# Nanobody design against a BolA family transcriptional regulator

The target was a BolA family transcriptional regulator from Bdellovibrionales.

Target sequence: MTIRESLQDKLTRHFAPVHLEIENESHMHATGPRAETHFRLVLVSPAFEGVGRVDRQRRVMALFDEERARGLHALTLRVLTPAEWEAVKDDFEMVSPACRGGSKHDKRK

Starting nanobody, numbered sequentially along the chain: QLQLVETGGGLVKPGGSLRLSCVVSGFTVSDYAMAWVRQAPGKELEWVSTIFPFLGVAYYEDSVRGRFTISTDNAKNTLYLQMSSLKPEDTAVYYCARRTGGPTPDRGRYDPWGQGTQVTVSS

The predicted pose of the binder on its target:
Amino acid sequence: MTIRESLQDKLTRHFAPVHLEIENESHMHATGPRAETHFRLVLVSPAFEGVGRVDRQRRVMALFDEERARGLHALTLRVLTPAEWEAVKDDFEMVSPACRGGSKHDKRK
Amino acid sequence: QLQLVETGGGLVKPGGSLRLSCVVSGFTVSDYAMAWVRQAPGKELEWVSTIFPFLGVAYYEDSVRGRFTISTDNAKNTLYLQMSSLKPEDTAVYYCARRTGGPTPDRGRYDPWGQGTQVTVSS
């Protein structure tokens, strides 16, 4: 089982996410062609409703001691509720007047 | 292979208490999101509670909050629903289920399901 597969399995089982992105970013750090050392995660789950953002990070990071022993070096995490994901899925649109006025741009459709 | 078996239902008077158990085989209960869902006679399935054991957080339908408590026991690989201050409107078949997805705690997808246990709250 690759590190990517292990991350996906653990995150899916524990959080039943509505959206999950796992990006291997190891190529950005002068690693070998099959390196699994650096990942970016976007994890969207209702499990985090009422859970503070710092606590979300700490709890998700605690899952991966085995993967760290196998060479996982760094994770960049975005851990969100479904409502928070809807508000930030286009990172540059938080101040866009057109998006605020256009409810038909709901990404749940 | 995967099996959920509910027990602990029965007849109880209003204001009484019951503890439902769901013994799990084929997977480790604390590794998954788990839920209780109920169905009153002639009605649709109604979500009752969800637990995410790794986070240690639980969610409840509004009408049961403060009266019901969902929990897991890893040593027995068992999910529980402790019910107190029972009301006639709590009468239903109660199912445990493994949650596989869904957009909110109350809108889940489930696989597998238990066979259910009857709870009847009546004078």

All structures and binding changes described here were predicted by computation, and none was measured.

## CDR2 and the CDR1 edge

The first candidate carried L55V in CDR2, where binder Leu55 lay against target Phe15, Ala47, Phe48 and Arg59 and hydrogen-bonded to Arg59 through its backbone. Predicted target engagement was reduced relative to the starting design, which remained the reference, meaning the best design so far. The variant could not be placed reliably, but the shorter, beta-branched valine may not have reached across this largely nonpolar patch.

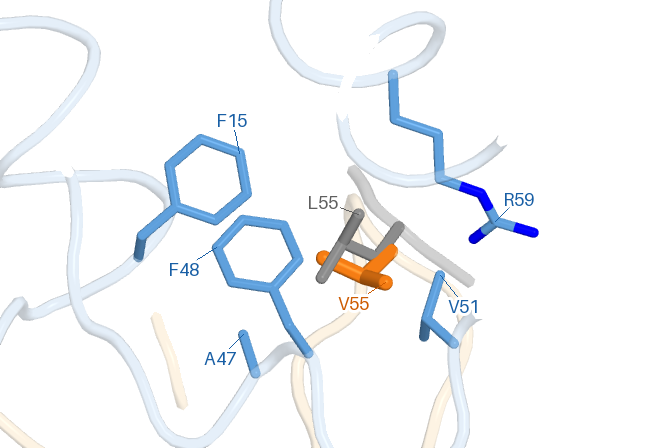
L55V beside target Phe15, Ala47, Phe48 and Arg59, with the old side chain gray, the new one orange and target residues blue. Each close-up shows one of several predicted models, with close polar atoms joined by dashes; some don't hold up in repeat predictions, and the text doesn't count them.

D31H modified CDR1, where binder Asp31 contacted target Arg13 and His14 and formed a salt bridge with the arginine. With this substitution, predicted affinity fell below that of the reference. No dependable structure emerged, although losing a negative charge beside Arg13 was a plausible cause.

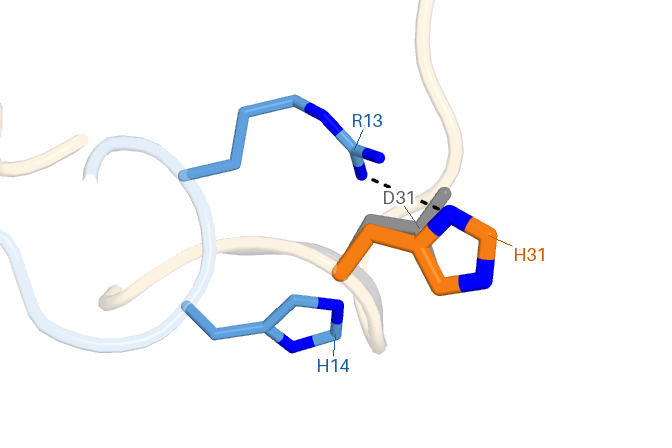
D31H with target Arg13 and His14.

The next candidate combined F52Y and V57T in CDR2. Binder Phe52 rested on target Phe15 and Ala47, while Val57 only grazed target Ala47 and Val51. I'd call the pair a predicted winner for binding, and it became the reference. Tyr52 kept the ring's contacts, and Thr57 brushed Ala47. Both substitutions added a hydroxyl, which may have suited partly exposed positions, but the contacts did not explain the gain and neither could be credited alone.

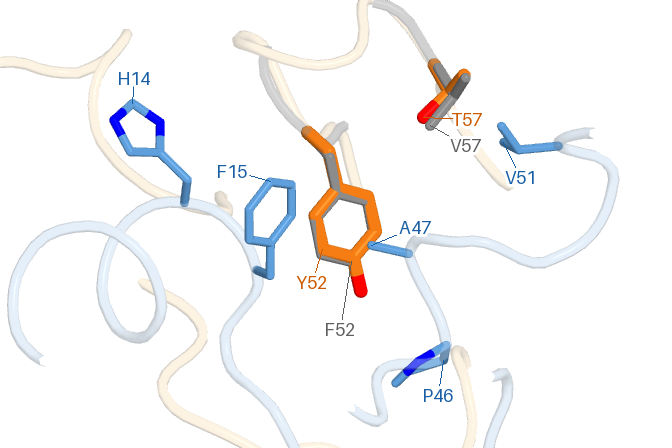
F52Y and V57T with target Phe15, Pro46, Ala47 and Val51.

L55G removed the binder side chain that sat against target Phe15, Ala47, Phe48 and Arg59. Computed binding was far weaker than the reference's. The model gave no trustworthy placement; glycine presumably left the patch uncovered and may also have loosened the loop.

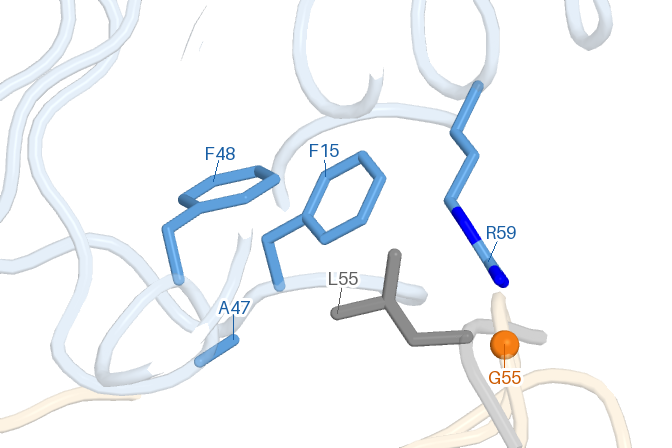
L55G laid onto the reference pose, with target Phe15, Ala47, Phe48 and Arg59.

L55Q exchanged the same leucine, with its contacts to target Phe15, Ala47, Phe48 and Arg59, for glutamine. Predicted binding was far worse than that of the reference, so leucine stayed. The new contacts were uncertain. Since glutamine is roughly as large as leucine, the result suggested that the site needed nonpolar character as well as bulk.

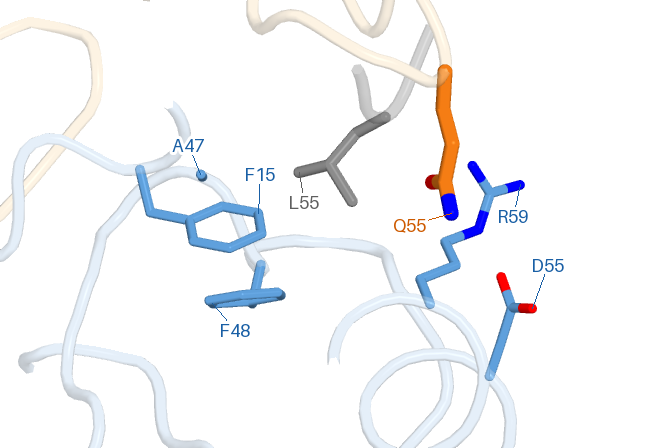
L55Q laid onto the reference pose, with target Phe15, Phe48, Asp55 and Arg59.

## CDR3, CDR2 and the target's Pro46 to Glu49 stretch

R109D reversed a charge in CDR3, at a binder arginine with no persistent target contact. Its predicted effect was to reduce engagement, and the reference stood. Asp109 made no stable contact either, so the interface offered no direct explanation. An effect on loop shape or longer-range electrostatics was possible.

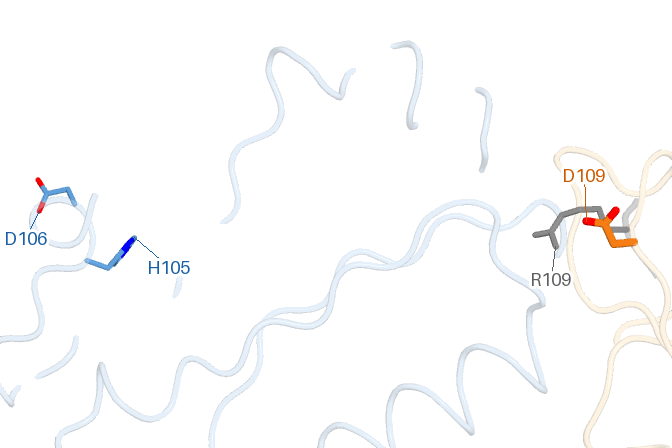
R109D with target His105 and Asp106.

Y59N shortened binder Tyr59 in CDR2, which leaned on target Glu49 and hydrogen-bonded to the backbone of Ala47 and Glu49. Through this substitution, predicted affinity rose sharply, and the candidate became the reference. Asn59 settled against target Pro46, as did binder Tyr52, while binder Asp31 lost its packing against target His14. The smaller residue may have let CDR2 sit more snugly around Pro46, outweighing the lost hydrogen bonds.

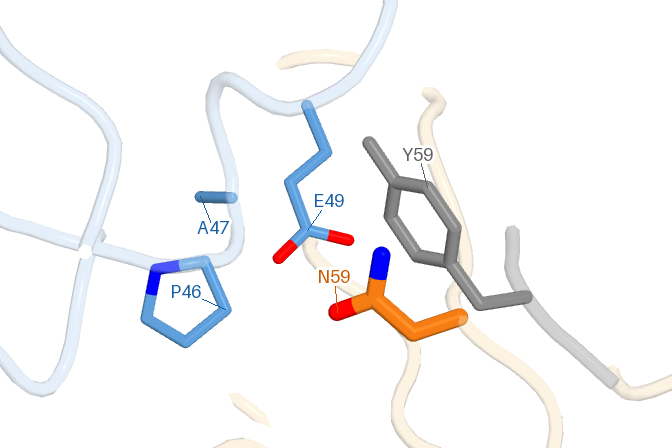
Y59N with target Pro46, Ala47 and Glu49.

P105I replaced binder Pro105 in CDR3, which also lay against target Pro46. On the prediction I'd call it a winner, and it was carried forward into the reference. Ile105 kept the Pro46 contact. Elsewhere, binder Phe54 gained contact with target Arg59, and binder Asp31 lost its salt bridge to target Arg13. Isoleucine may have offered a better nonpolar surface, or removing proline may have let the loop adjust.

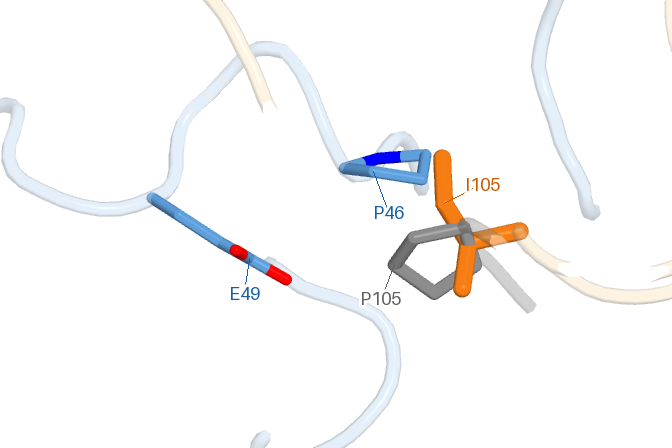
P105I with target Pro46 and Glu49.

L55E put an acid in place of binder Leu55, still seated among target Phe15, Ala47, Phe48 and Arg59. The computation gave far weaker binding than for the reference. Glu55 only skimmed Arg59 and formed no salt bridge. Binder Thr57 traded its hydrogen bond to the Ala47 backbone for packing there and a hydrogen bond to Arg59, and binder Pro53 met target His14. These adjustments apparently could not replace leucine's hydrophobic fit, which valine, glycine and glutamine had also seemed unable to supply.

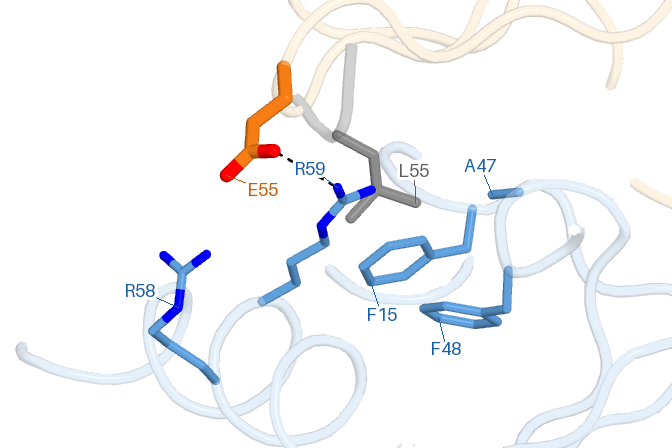
L55E with target Phe15, Ala47, Phe48 and Arg59.

N59Y restored the original tyrosine. In the current reference, binder Asn59 rested on target Pro46 and hydrogen-bonded to its backbone and to target Glu49. Modelled binding after the reversion was worse, and asparagine was retained. Tyr59 contacted target Ala47 and Glu49 and bonded to their backbones, and the salt bridge from binder Asp31 to target Arg13 returned. Asparagine had now been preferred in two backgrounds, which supported the idea that a close fit at Pro46 mattered more than these contacts.

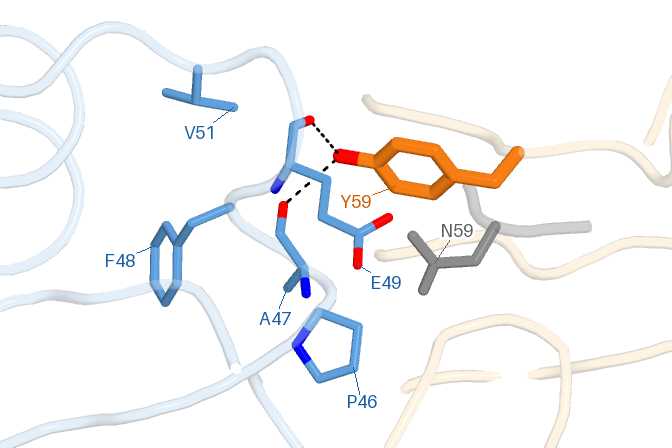
N59Y with target Pro46, Ala47 and Glu49.

## The loops facing target Arg13 to Pro17

Y32D changed binder Tyr32 in CDR1, which lay along target Arg13. Predicted engagement was comparable to that of the reference, which stayed as it was. Asp32 kept the contact and added a salt bridge to Arg13. The new charge pair may have only repaid the loss of the ring and the cost of stripping water from a carboxylate.

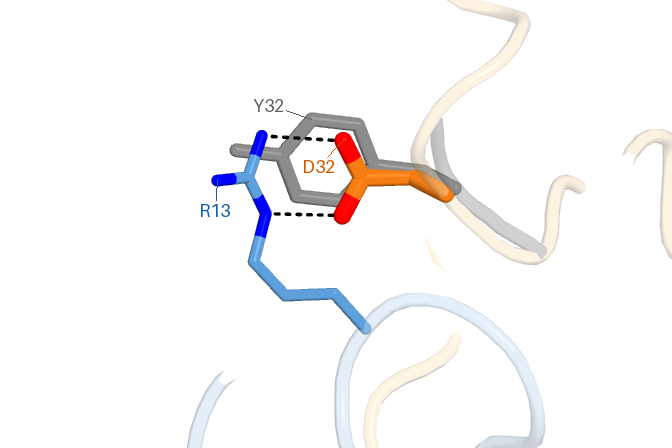
Y32D with target Arg13.

G101A added a methyl group to binder Gly101 in CDR3, which lightly touched target Ala16 and Pro17. With that modification, expected affinity fell relative to the reference. Ala101 made only glancing contact with those residues and target Thr12. New hydrogen bonds ran from the backbone of binder Asp31 to target Arg13 and between the backbones of binder Gly102 and target Pro17, but binder Ile105 came away from target Pro46. Glycine may have allowed the loop shape that held Ile105 in place.

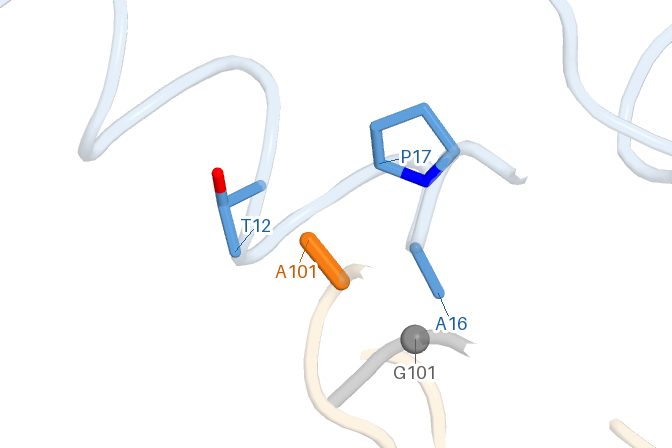
G101A with target Thr12, Ala16 and Pro17.

D31Y placed an aromatic ring at binder Asp31, by now only in marginal contact with target Arg13 and His14. I'd call it a predicted loser against the reference. Tyr31 did pack against His14, so added contact was not enough. As with histidine earlier, the substitution removed a negative charge that may have attracted Arg13 even without a salt bridge.

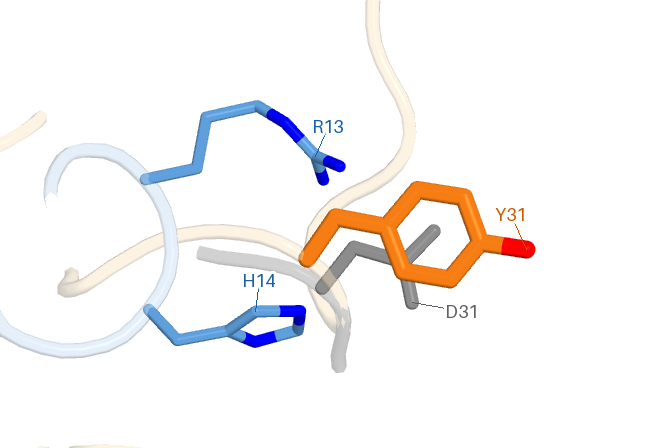
D31Y with target Arg13 and His14.

Y52K put lysine in CDR2 where binder Tyr52 covered target Phe15, Pro46 and Ala47. Binding was computed to be far weaker than the reference's. No reliable complex was obtained, but a flexible, charged chain was probably a poor replacement for a flat ring on this nonpolar surface.

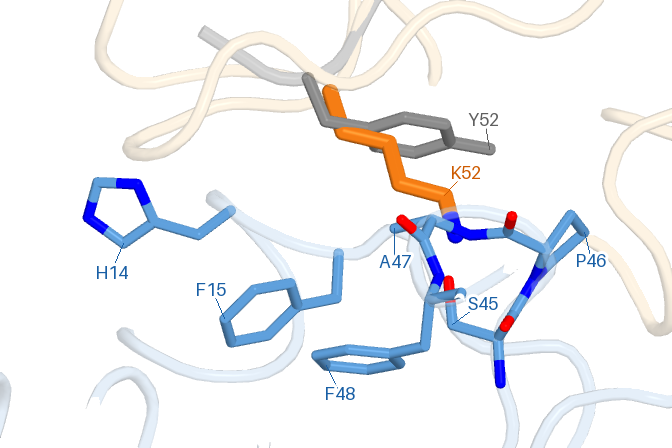
Y52K laid onto the reference pose, with target Phe15, Pro46 and Ala47.

Another candidate paired Y52I with F54N. Binder Tyr52 contacted target Phe15, Pro46 and Ala47, and binder Phe54 contacted target His14, Phe15, Arg59 and Leu63. Predicted binding after the two substitutions was far worse than that of the reference. The binding geometry was left unresolved. Removing both rings likely stripped much of the packing around Phe15, though the share due to each substitution could not be separated.

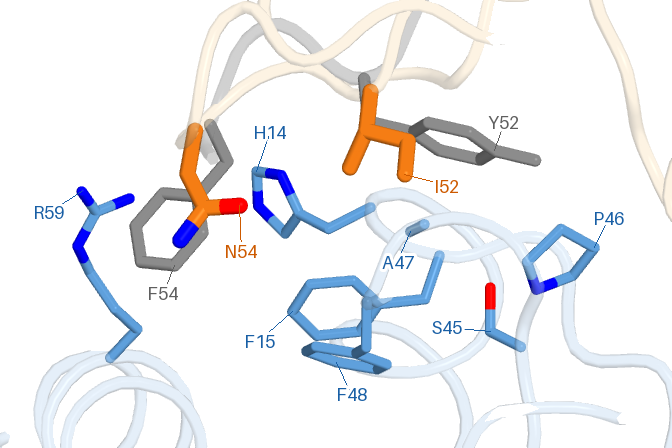
Y52I and F54N laid onto the reference pose, with target His14, Phe15, Pro46, Ala47 and Arg59.

D31T gave the binder a small, neutral residue where Asp31 loosely approached target Arg13 and His14. Modelled engagement was reduced, leaving the reference unchanged. Thr31 hydrogen-bonded to Arg13 and rested against His14, so the contacts did not account for the loss. Histidine, tyrosine and threonine all lacked aspartate's charge, which remained the simplest shared explanation.

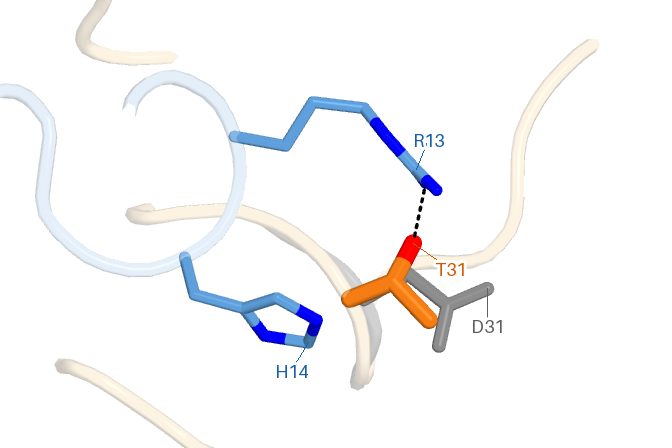
D31T with target Arg13 and His14.

## The interface as a whole

The best design overall carried F52Y, V57T, Y59N and P105I. It was predicted to bind far better than the starting nanobody, and its interface was modelled with confidence.

Final sequence: QLQLVETGGGLVKPGGSLRLSCVVSGFTVSDYAMAWVRQAPGKELEWVSTIYPFLGTANYEDSVRGRFTISTDNAKNTLYLQMSSLKPEDTAVYYCARRTGGPTIDRGRYDPWGQGTQVTVSS

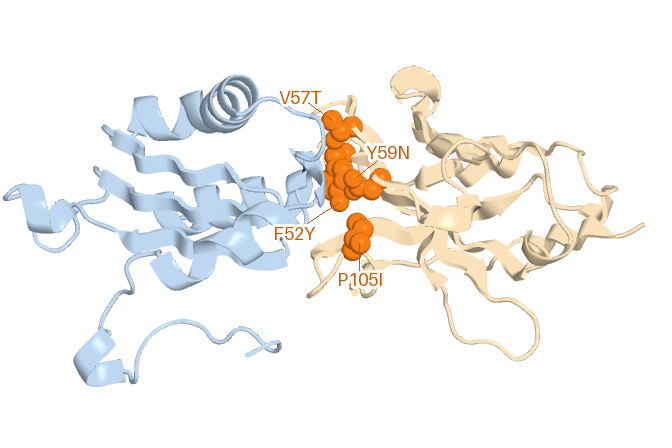
The final complex, with the target pale blue, the binder pale orange and the side chains that differ from the start as orange spheres.

The predictions favored a binder whose CDR2 covered the nonpolar surface around target Phe15, Pro46, Ala47 and Phe48. Binder position 55 called for leucine, since smaller, polar and acidic replacements all did worse. Aromatic rings were favored at binder positions 52 and 54, although Phe54 was never changed alone. Beside them, small polar side chains suited the target's exposed backbone: binder Asn59 bonded to Pro46 and outperformed tyrosine, while binder Thr57, introduced only together with Tyr52, bonded to Ala47.

In CDR3, the predictions preferred isoleucine to proline at position 105, against target Pro46, and favored keeping binder Gly101 and Arg109. In CDR1 they favored an acidic residue at position 31, near target Arg13, and accepted either tyrosine or aspartate at 32. They argued against putting charge into the nonpolar CDR2 contacts or trimming those side chains, and against assuming that an extra hydrogen bond or salt bridge at the edge would improve predicted binding.